# Side-chain swaps in a minibinder against thioredoxin

Target, thioredoxin: MANDINASDWEQKVMNSDKPVVVDFWHEQCVWCQRLNPVYEELSNEYDEASFLKLNGRAGPENMELSQKLGIMGTPTMKIFCQGREVGEIVGFRDKNNLKSEIDNLLGESEECLTQSSKV

Starting minibinder: MSKVTEELLEELAKVMERAIYYARRSGNKASDSEKQEQARKVLEAFRKGDLEKAKKEFSEFLFLYMSAQQYEVSKELYKEFKDILRRAQ

Predicted starting complex, target first:
Amino acid sequence: MANDINASDWEQKVMNSDKPVVVDFWHEQCVWCQRLNPVYEELSNEYDEASFLKLNGRAGPENMELSQKLGIMGTPTMKIFCQGREVGEIVGFRDKNNLKSEIDNLLGESEECLTQSSKV
Amino acid sequence: MSKVTEELLEELAKVMERAIYYARRSGNKASDSEKQEQARKVLEAFRKGDLEKAKKEFSEFLFLYMSAQQYEVSKELYKEFKDILRRAQ
Repeated sequence: MANDINASDWEQKVMNSDKPVVVDFWHEQCVWCQRLNPVYEELSNEYDEASFLKLNGRAGPENMELSQKLGIMGTPTMKIFCQGREVGEIVGFRDKNNLKSEIDNLLGESEECLTQSSKV
Repeated sequence: MSKVTEELLEELAKVMERAIYYARRSGNKASDSEKQEQARKVLEAFRKGDLEKAKKEFSEFLFLYMSAQQYEVSKELYKEFKDILRRAQ
């Protein structure tokens, strides 16, 4: 299940997460975001040891400000965090198989993610 | 402390014209009027010498109206924008 968050949730749900975190930066007027949404939701149900979150940059000024600080220059953009550190990003739409492959590669390439996933 | 000149303002206007050109082709549901208004906010903030606000409004334009499929264009536009801001300091 992909969960909506706001900037006020960032510290607890992303920085202090005890699992790897994927965050989809999106908004309602982005057509490619709308195409990604069902793919992202389906994929989110296939990961037990990673959190899938969504941050809507149009849902409030603090969400926009956070997205800007993270350097988002177009939507959709997904960022992956492990142990509170950004370990990679996926810029643009992917179908399910490609998205899964890219996420798995990023999780598998980062020591922060491997340590977090192998269970501290 | 800002040094906003007519030359820099004209350069920024050209950056925003290009940004709108690509935003119209991004697969975005926002009206052209909305995109134009956001571009106007960037230019107005810059004209007033409020460089931090200009940066915020420009970054907002990119987030709202550029597709991630246009990522290389967004990076180029941002680089040009940052250069204009630097020269206005």

Every structure and binding effect described here was computed, and nothing was measured.

## Design 1

Phe63Leu/Leu64Tyr/Ser74Ile changed helices 3 and 4 of the starting binder. Phe63 had nestled among target His27, Gly57, Met64, Ser67, Ile72 and Thr75. Leu64 had touched target Arg58 and Met64, and Ser74 had hydrogen-bonded to target Met73's backbone.

The predicted effect was negative, so the starting binder remained the parent, the best design so far. Tyr64 added a hydrogen bond to target Gly57, but Leu63 reached fewer residues and Ile74 had no hydroxyl to bond with. Those losses may have outweighed the addition.

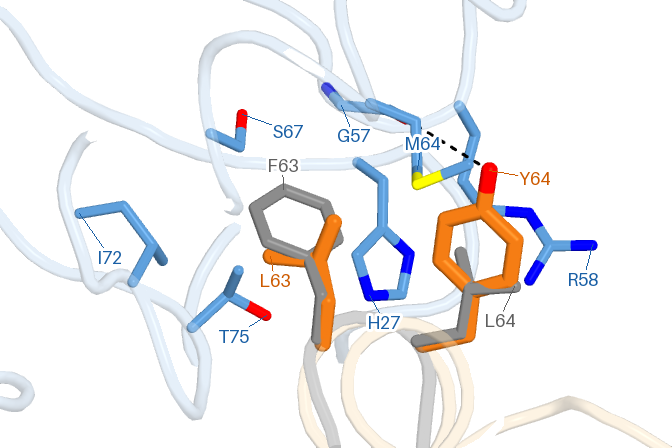
Phe63Leu/Leu64Tyr near target His27, Gly57 and Arg58, with old side chains gray, new ones orange and target residues blue. The close-ups each come from a single predicted structure, whose polar contacts are dashed; the text counts only contacts that most of the models share.

## Design 2

In Glu60Gln/Leu62Ile/Met66Asn, the outgoing Glu60 and Leu62 had rested on target Met64 and Met73, respectively. Loop residue Met66 had shared a backbone hydrogen bond with target Thr75.

These swaps were expected to hurt. The first two preserved their contacts, but Asn66 only grazed the target, perhaps because the loop had shifted.

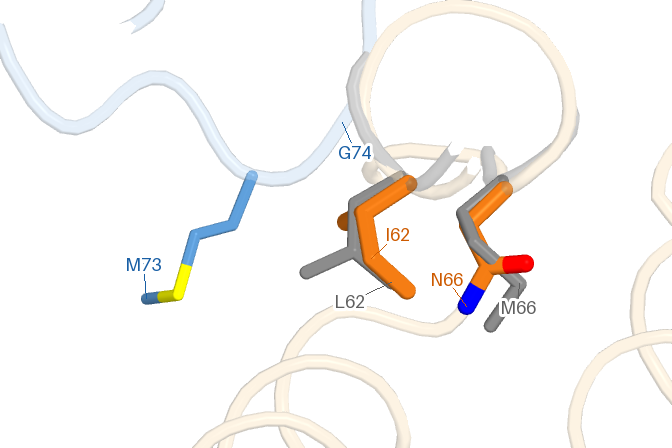
Met66Asn/Leu62Ile beside target Met73 and Gly74.

## Design 3

Glu60Met/Leu62Asp/Tyr78Phe replaced the glutamate on target Met64 and two residues covering target Met73.

A large predicted loss followed. Asp62 bonded to target Gly74's backbone, but Phe78 hardly reached Met73, and binder Gly27, Met66 and Ser74 lost hydrogen bonds. A carboxylate against a greasy methionine was plausibly costly.

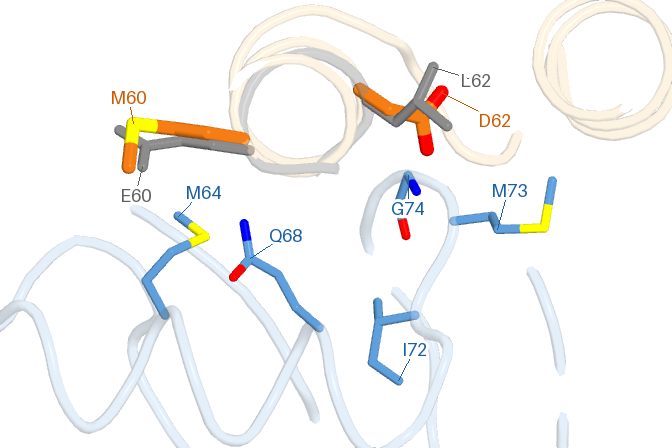
Leu62Asp/Glu60Met with target Met64, Met73 and Gly74.

## Design 4

Lys29Ser/Ala68Leu altered two loop residues, both backbone-bonded to the target. Lys29 had also lain along target Gln29 and Val31, and Ala68 against target Thr75, Pro76 and Val91.

The predicted effect was strongly negative. Both backbone bonds survived, but Ser29 lost the packing, and Leu68 traded Pro76 for target Gly74 and Thr77. Serine was probably too short, or leucine too bulky so near the target's backbone.

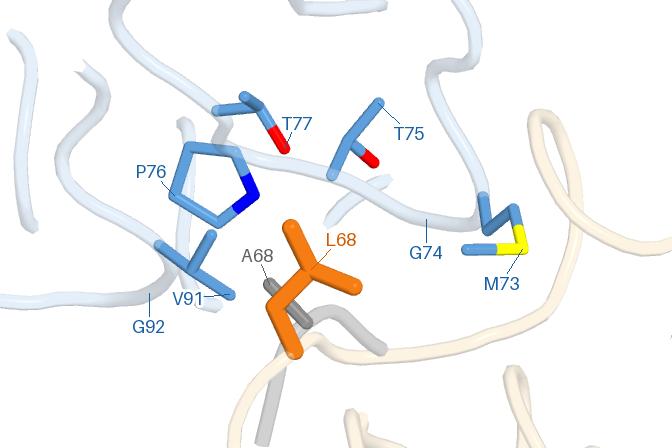
Ala68Leu among target Thr75, Pro76 and Val91.

## Design 5

Before Leu62Ala/Gln69Leu, Leu62 had leaned on target Met73 and loop residue Gln69 on target Trp32.

The pair was expected to hurt badly. Both contacts persisted, leaving no clear explanation, though alanine would bury less of the methionine.

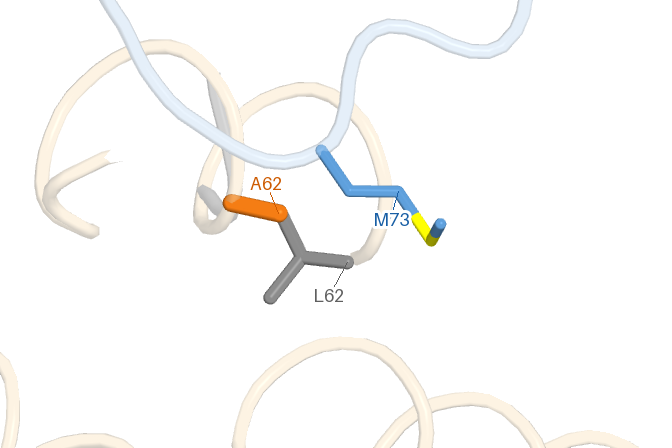
Leu62Ala next to target Met73.

## Design 6

Leu62Val/Leu64Phe/Tyr71Met exchanged Leu62 on target Met73, Leu64 on target Arg58 and Met64, and helix 4's Tyr71 on target Met73 and Val91.

The outcome was a large predicted loss. Phe64 touched more residues but lacked Leu64's backbone bond to target His27, although binder Phe63 picked one up. Binder Met66's bond to target Thr75 also vanished, suggesting that helix 3 had been displaced.

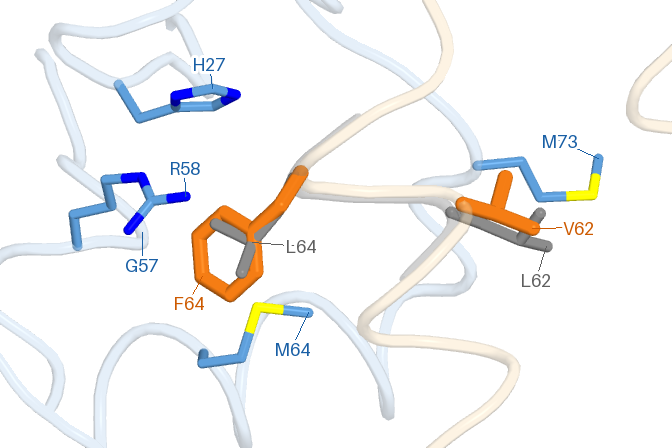
Leu64Phe/Leu62Val with target His27, Arg58, Met64 and Met73.

## Design 7

Tyr65Asn/Ala68Pro/Gln69Leu involved the end of helix 3 and the following loop. Tyr65 had brushed target Arg58, Ala68 had bonded to target Thr75, and Gln69 had touched target Trp32.

The predicted effect was severely negative, and the binder could not be placed reliably. Proline lacks a backbone NH and restricts the chain, so it may have disrupted the pairing with Thr75.

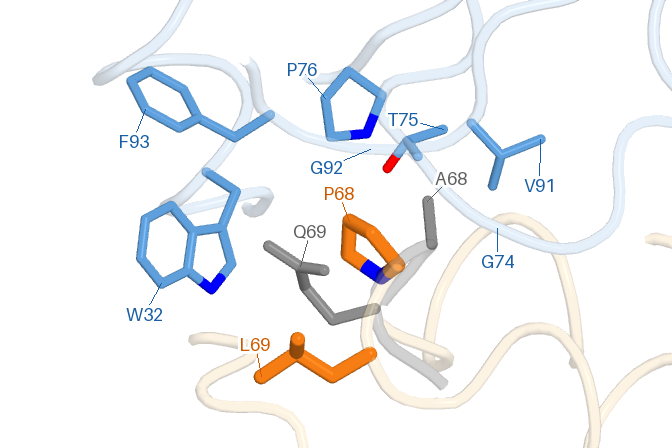
Ala68Pro/Gln69Leu near target Trp32, Thr75 and Pro76.

## Design 8

Glu60Arg/Ser74Arg put arginines where Glu60 had touched target Met64 and Ser74 had bonded to target Met73.

This was expected to hurt considerably. Arg60 kept its contact, but Arg74 only skimmed the surface, and binder Tyr71 and Lys75 left Met73. A long, charged side chain probably fitted poorly in serine's place.

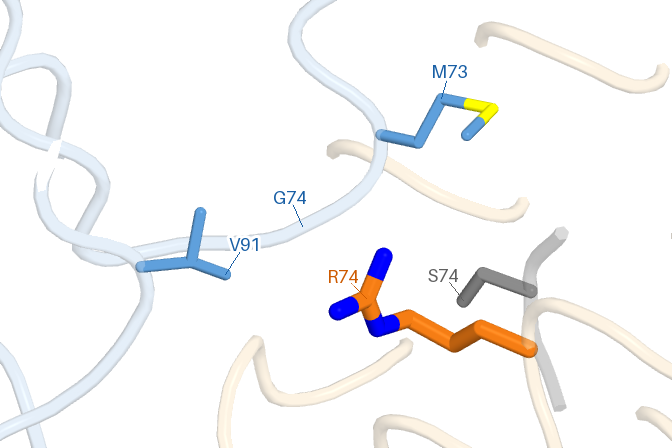
Ser74Arg by target Met73, Gly74 and Val91.

## Design 9

Lys3Asn/Glu44Asp/Leu64Thr changed two residues without steady target contacts, plus the leucine on target Arg58 and Met64.

It gave a predicted loss. Thr64 hydrogen-bonded to Arg58 but left Met64. Binder Glu34's salt bridge to Arg58 disappeared, along with backbone bonds from binder Gly27 and Met66. No single swap could be blamed.

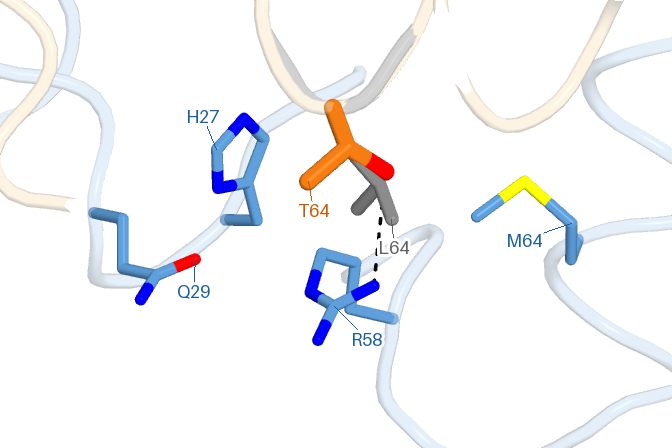
Leu64Thr with target His27, Arg58 and Met64.

## Design 10

Lys29Gln/Phe63Leu/Lys75Met replaced the lysine on target Gln29 and Val31, the widely packed Phe63, and a lysine on target Met73.

The predicted effect was negative. The new glutamine gained a hydrogen bond to target Gln34, and Met75 kept its contact, but Leu63 no longer packed against target His27, Gly57 or Thr75. As in design 1, leucine seemed too small for this pocket.

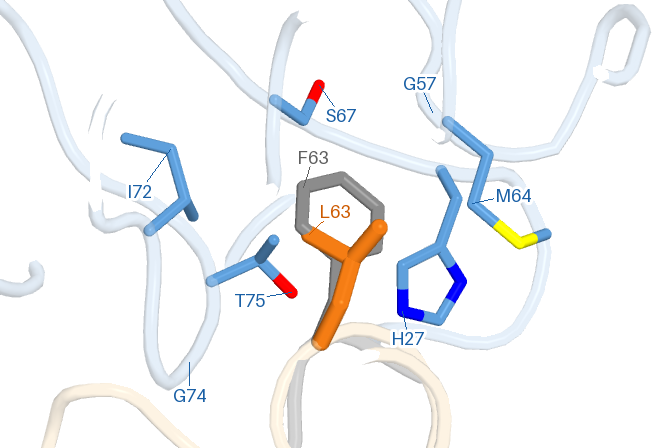
Phe63Leu among target His27, Met64, Ser67 and Ile72.

## Design 11

With Ala30Phe/Ser33Glu, the departing loop residue Ala30 had scarcely reached target Gln29, and Ser33 in helix 2 had no steady contact.

The pair brought a predicted gain and became the parent. Phe30 packed against target His27, Gln29 and Arg58, while Glu33 made no lasting contact and binder Glu34 lost its salt bridge. Aromatic rings pack well against histidine and arginine, making Phe30 the likelier contributor, though it was never tested alone.

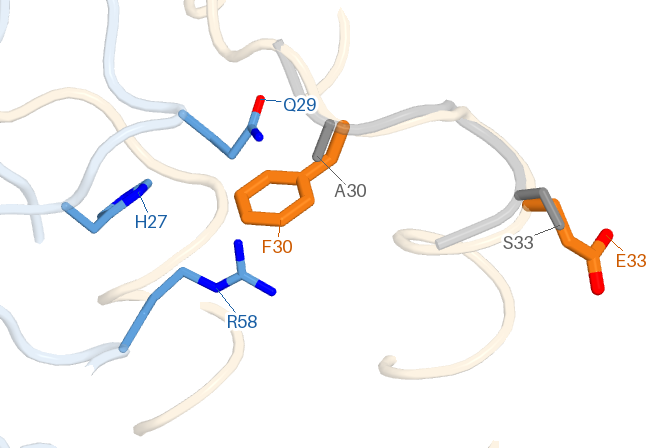
Ala30Phe/Ser33Glu near target His27, Gln29 and Arg58.

## Design 12

Gly27Val/Lys75Arg targeted two marginal contacts in the new parent: loop residue Gly27 near target Gln29 and Val31, and Lys75 near target Met73.

The swaps were expected to hurt. Val27 packed on Val31 and Arg75 on Met73, but binder Met66 and Gln69 lost hydrogen bonds to target Thr75 and Phe93. The added packing may have pulled that loop out of position.

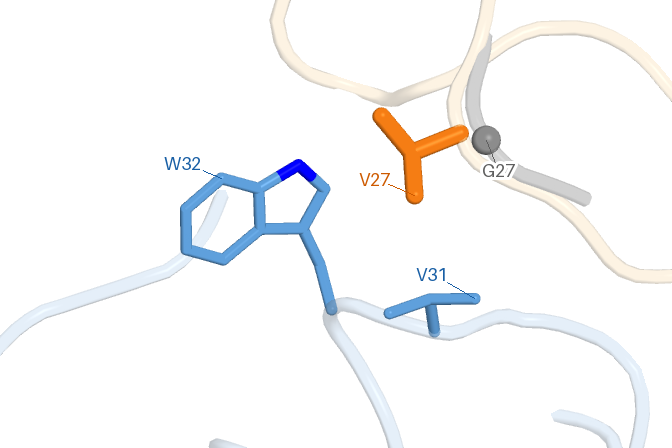
Gly27Val beside target Val31 and Trp32.

## Design 13

Phe61Leu/Leu64Thr paired a helix 3 residue that had no steady target contact with the leucine on target Arg58 and Met64.

A predicted loss resulted. Thr64 held on to target His27 and Arg58 but not Met64. Shrinking Phe61 might have loosened the binder's own fold, which interface contacts would not reveal.

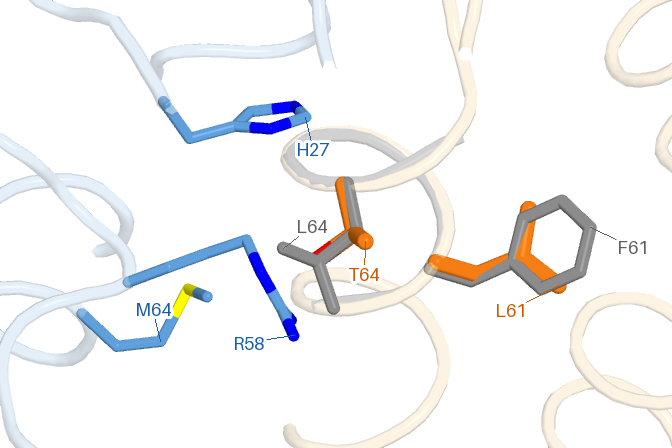
Leu64Thr/Phe61Leu with target His27, Arg58 and Met64.

## Design 14

Lys56Arg/Glu60Lys/Leu64Thr ran along helix 3. Lys56 had made a backbone hydrogen bond to target Gln68, Glu60 had touched target Met64, and Leu64 target Arg58 and Met64.

Here the predicted effect was strongly negative. Arg56 and Lys60 kept their contacts, while Thr64 retained only its backbone bond to target His27. Every design replacing Glu60 had fared worse, hinting that its charge mattered.

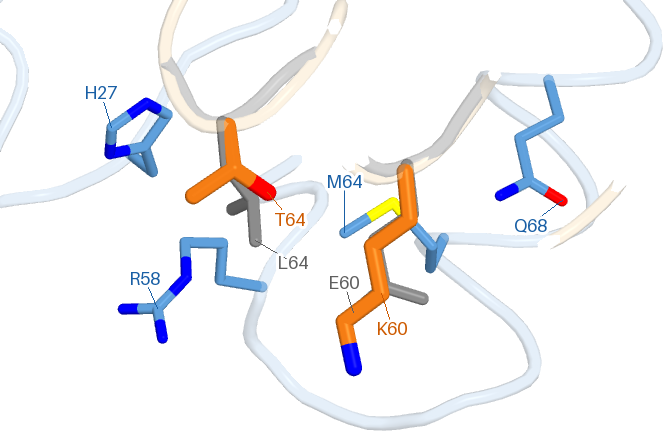
Leu64Thr/Glu60Lys near target Arg58, Met64 and Gln68.

## Design 15

Glu60Phe/Leu64Gly/Tyr71Leu removed two side chains touching target Met64, and the tyrosine spanning target Met73 and Val91.

The combination was expected to hurt greatly. Phe60 stayed on Met64, Gly64 lost all packing, and Leu71 touched only Val91. Glycine may also have weakened helix 3, and Glu60's charge was again missing.

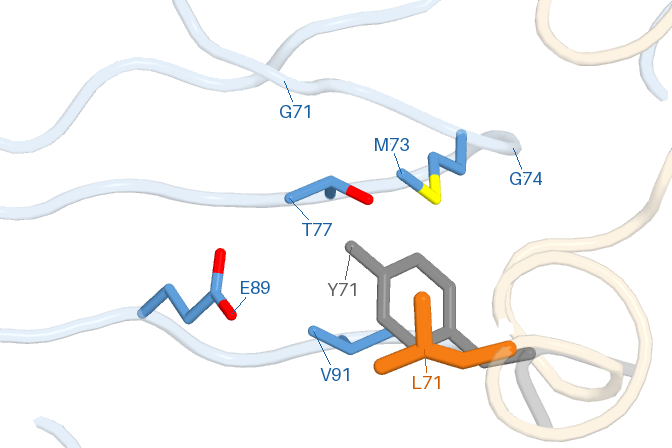
Tyr71Leu by target Met73, Glu89 and Val91.

## Design 16

In Lys29Leu/Leu64Thr/Ala68Gly, Lys29 had covered target Gln29 and Val31, Leu64 target Arg58 and Met64, and Ala68 target Thr75, Pro76 and Val91.

The predicted effect was positive, and this became the parent. All three kept their backbone bonds. Leu29 preserved the packing without a charge, plausibly suiting Val31. Gly68 lost its packing but may have let the loop settle against Thr75. Thr64, touching Arg58, had appeared in three unfavorable designs, so it may merely have been tolerated.

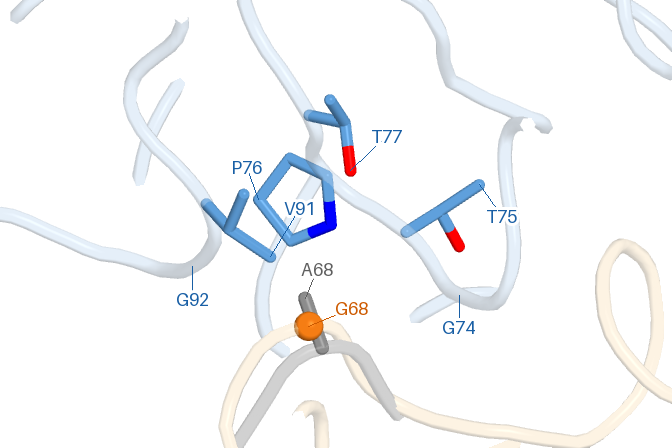
Ala68Gly alongside target Thr75, Pro76 and Val91.

## Design 17

Lys3Asn/Lys56Arg/Tyr71Pro changed Lys3, which had no steady contact, Lys56, bonded to target Gln68, and Tyr71. In this parent, the tyrosine had touched target Met73 and Val91 and hydrogen-bonded to target Glu89.

These swaps gave a predicted gain and were kept. Arg56 retained its bond, Pro71 touched only Val91, and binder Lys75 left Met73, so contacts did not explain the gain. Proline may have stiffened the start of helix 4, which methionine and leucine would not have done.

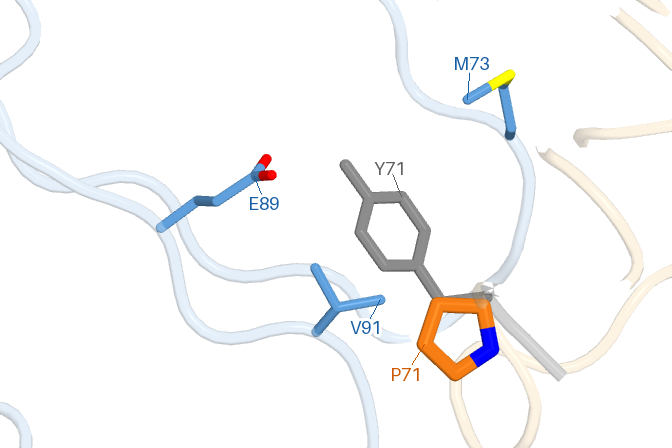
Tyr71Pro with target Met73, Glu89 and Val91.

## What the predictions favored

Design 17 was the best overall, combining the swaps of designs 11, 16 and 17 for a large predicted gain over the start, with a confidently modelled interface.

Final sequence: MSNVTEELLEELAKVMERAIYYARRSGNLFSDEEKQEQARKVLEAFRKGDLEKAKREFSEFLFTYMSGQQPEVSKELYKEFKDILRRAQ

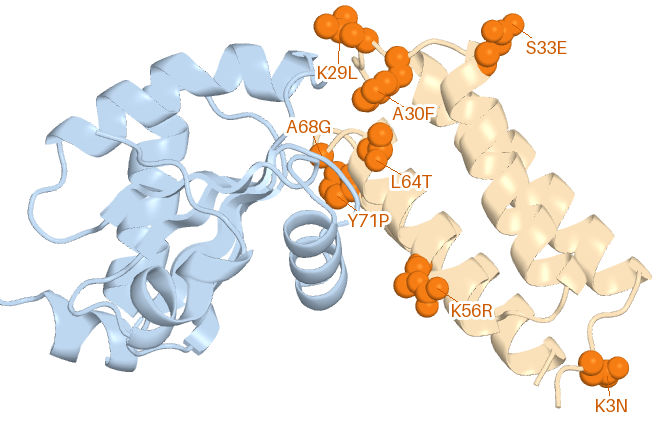
The final complex, with the target pale blue, the binder pale orange and changed side chains as orange spheres.

Since swaps always came in groups, individual preferences remained inferences. The predictions favored aromatic rings at binder Phe63, in the pocket around target Met64 and Ile72, and at Phe30, against target His27 and Arg58. Target Met73 was best covered by binder Leu62 and Tyr78, with a small hydrogen-bonding Ser74 alongside.

Backbone bonds carried much of the rest: binder Gly27 and Leu29 to target Val31 and Gln29, Thr64 to target His27, and Met66 and Gly68 to target Thr75. The favored binder had a nonpolar side chain at 29, little or none at 68, proline at 71, and Gln69 touching target Trp32 and bonding to Phe93.

The predictions argued against bulk or proline at binder position 68, shrinking Phe63, replacing Glu60, Leu62 or Ser74, and accepting extra contacts at the cost of backbone pairing with target Thr75.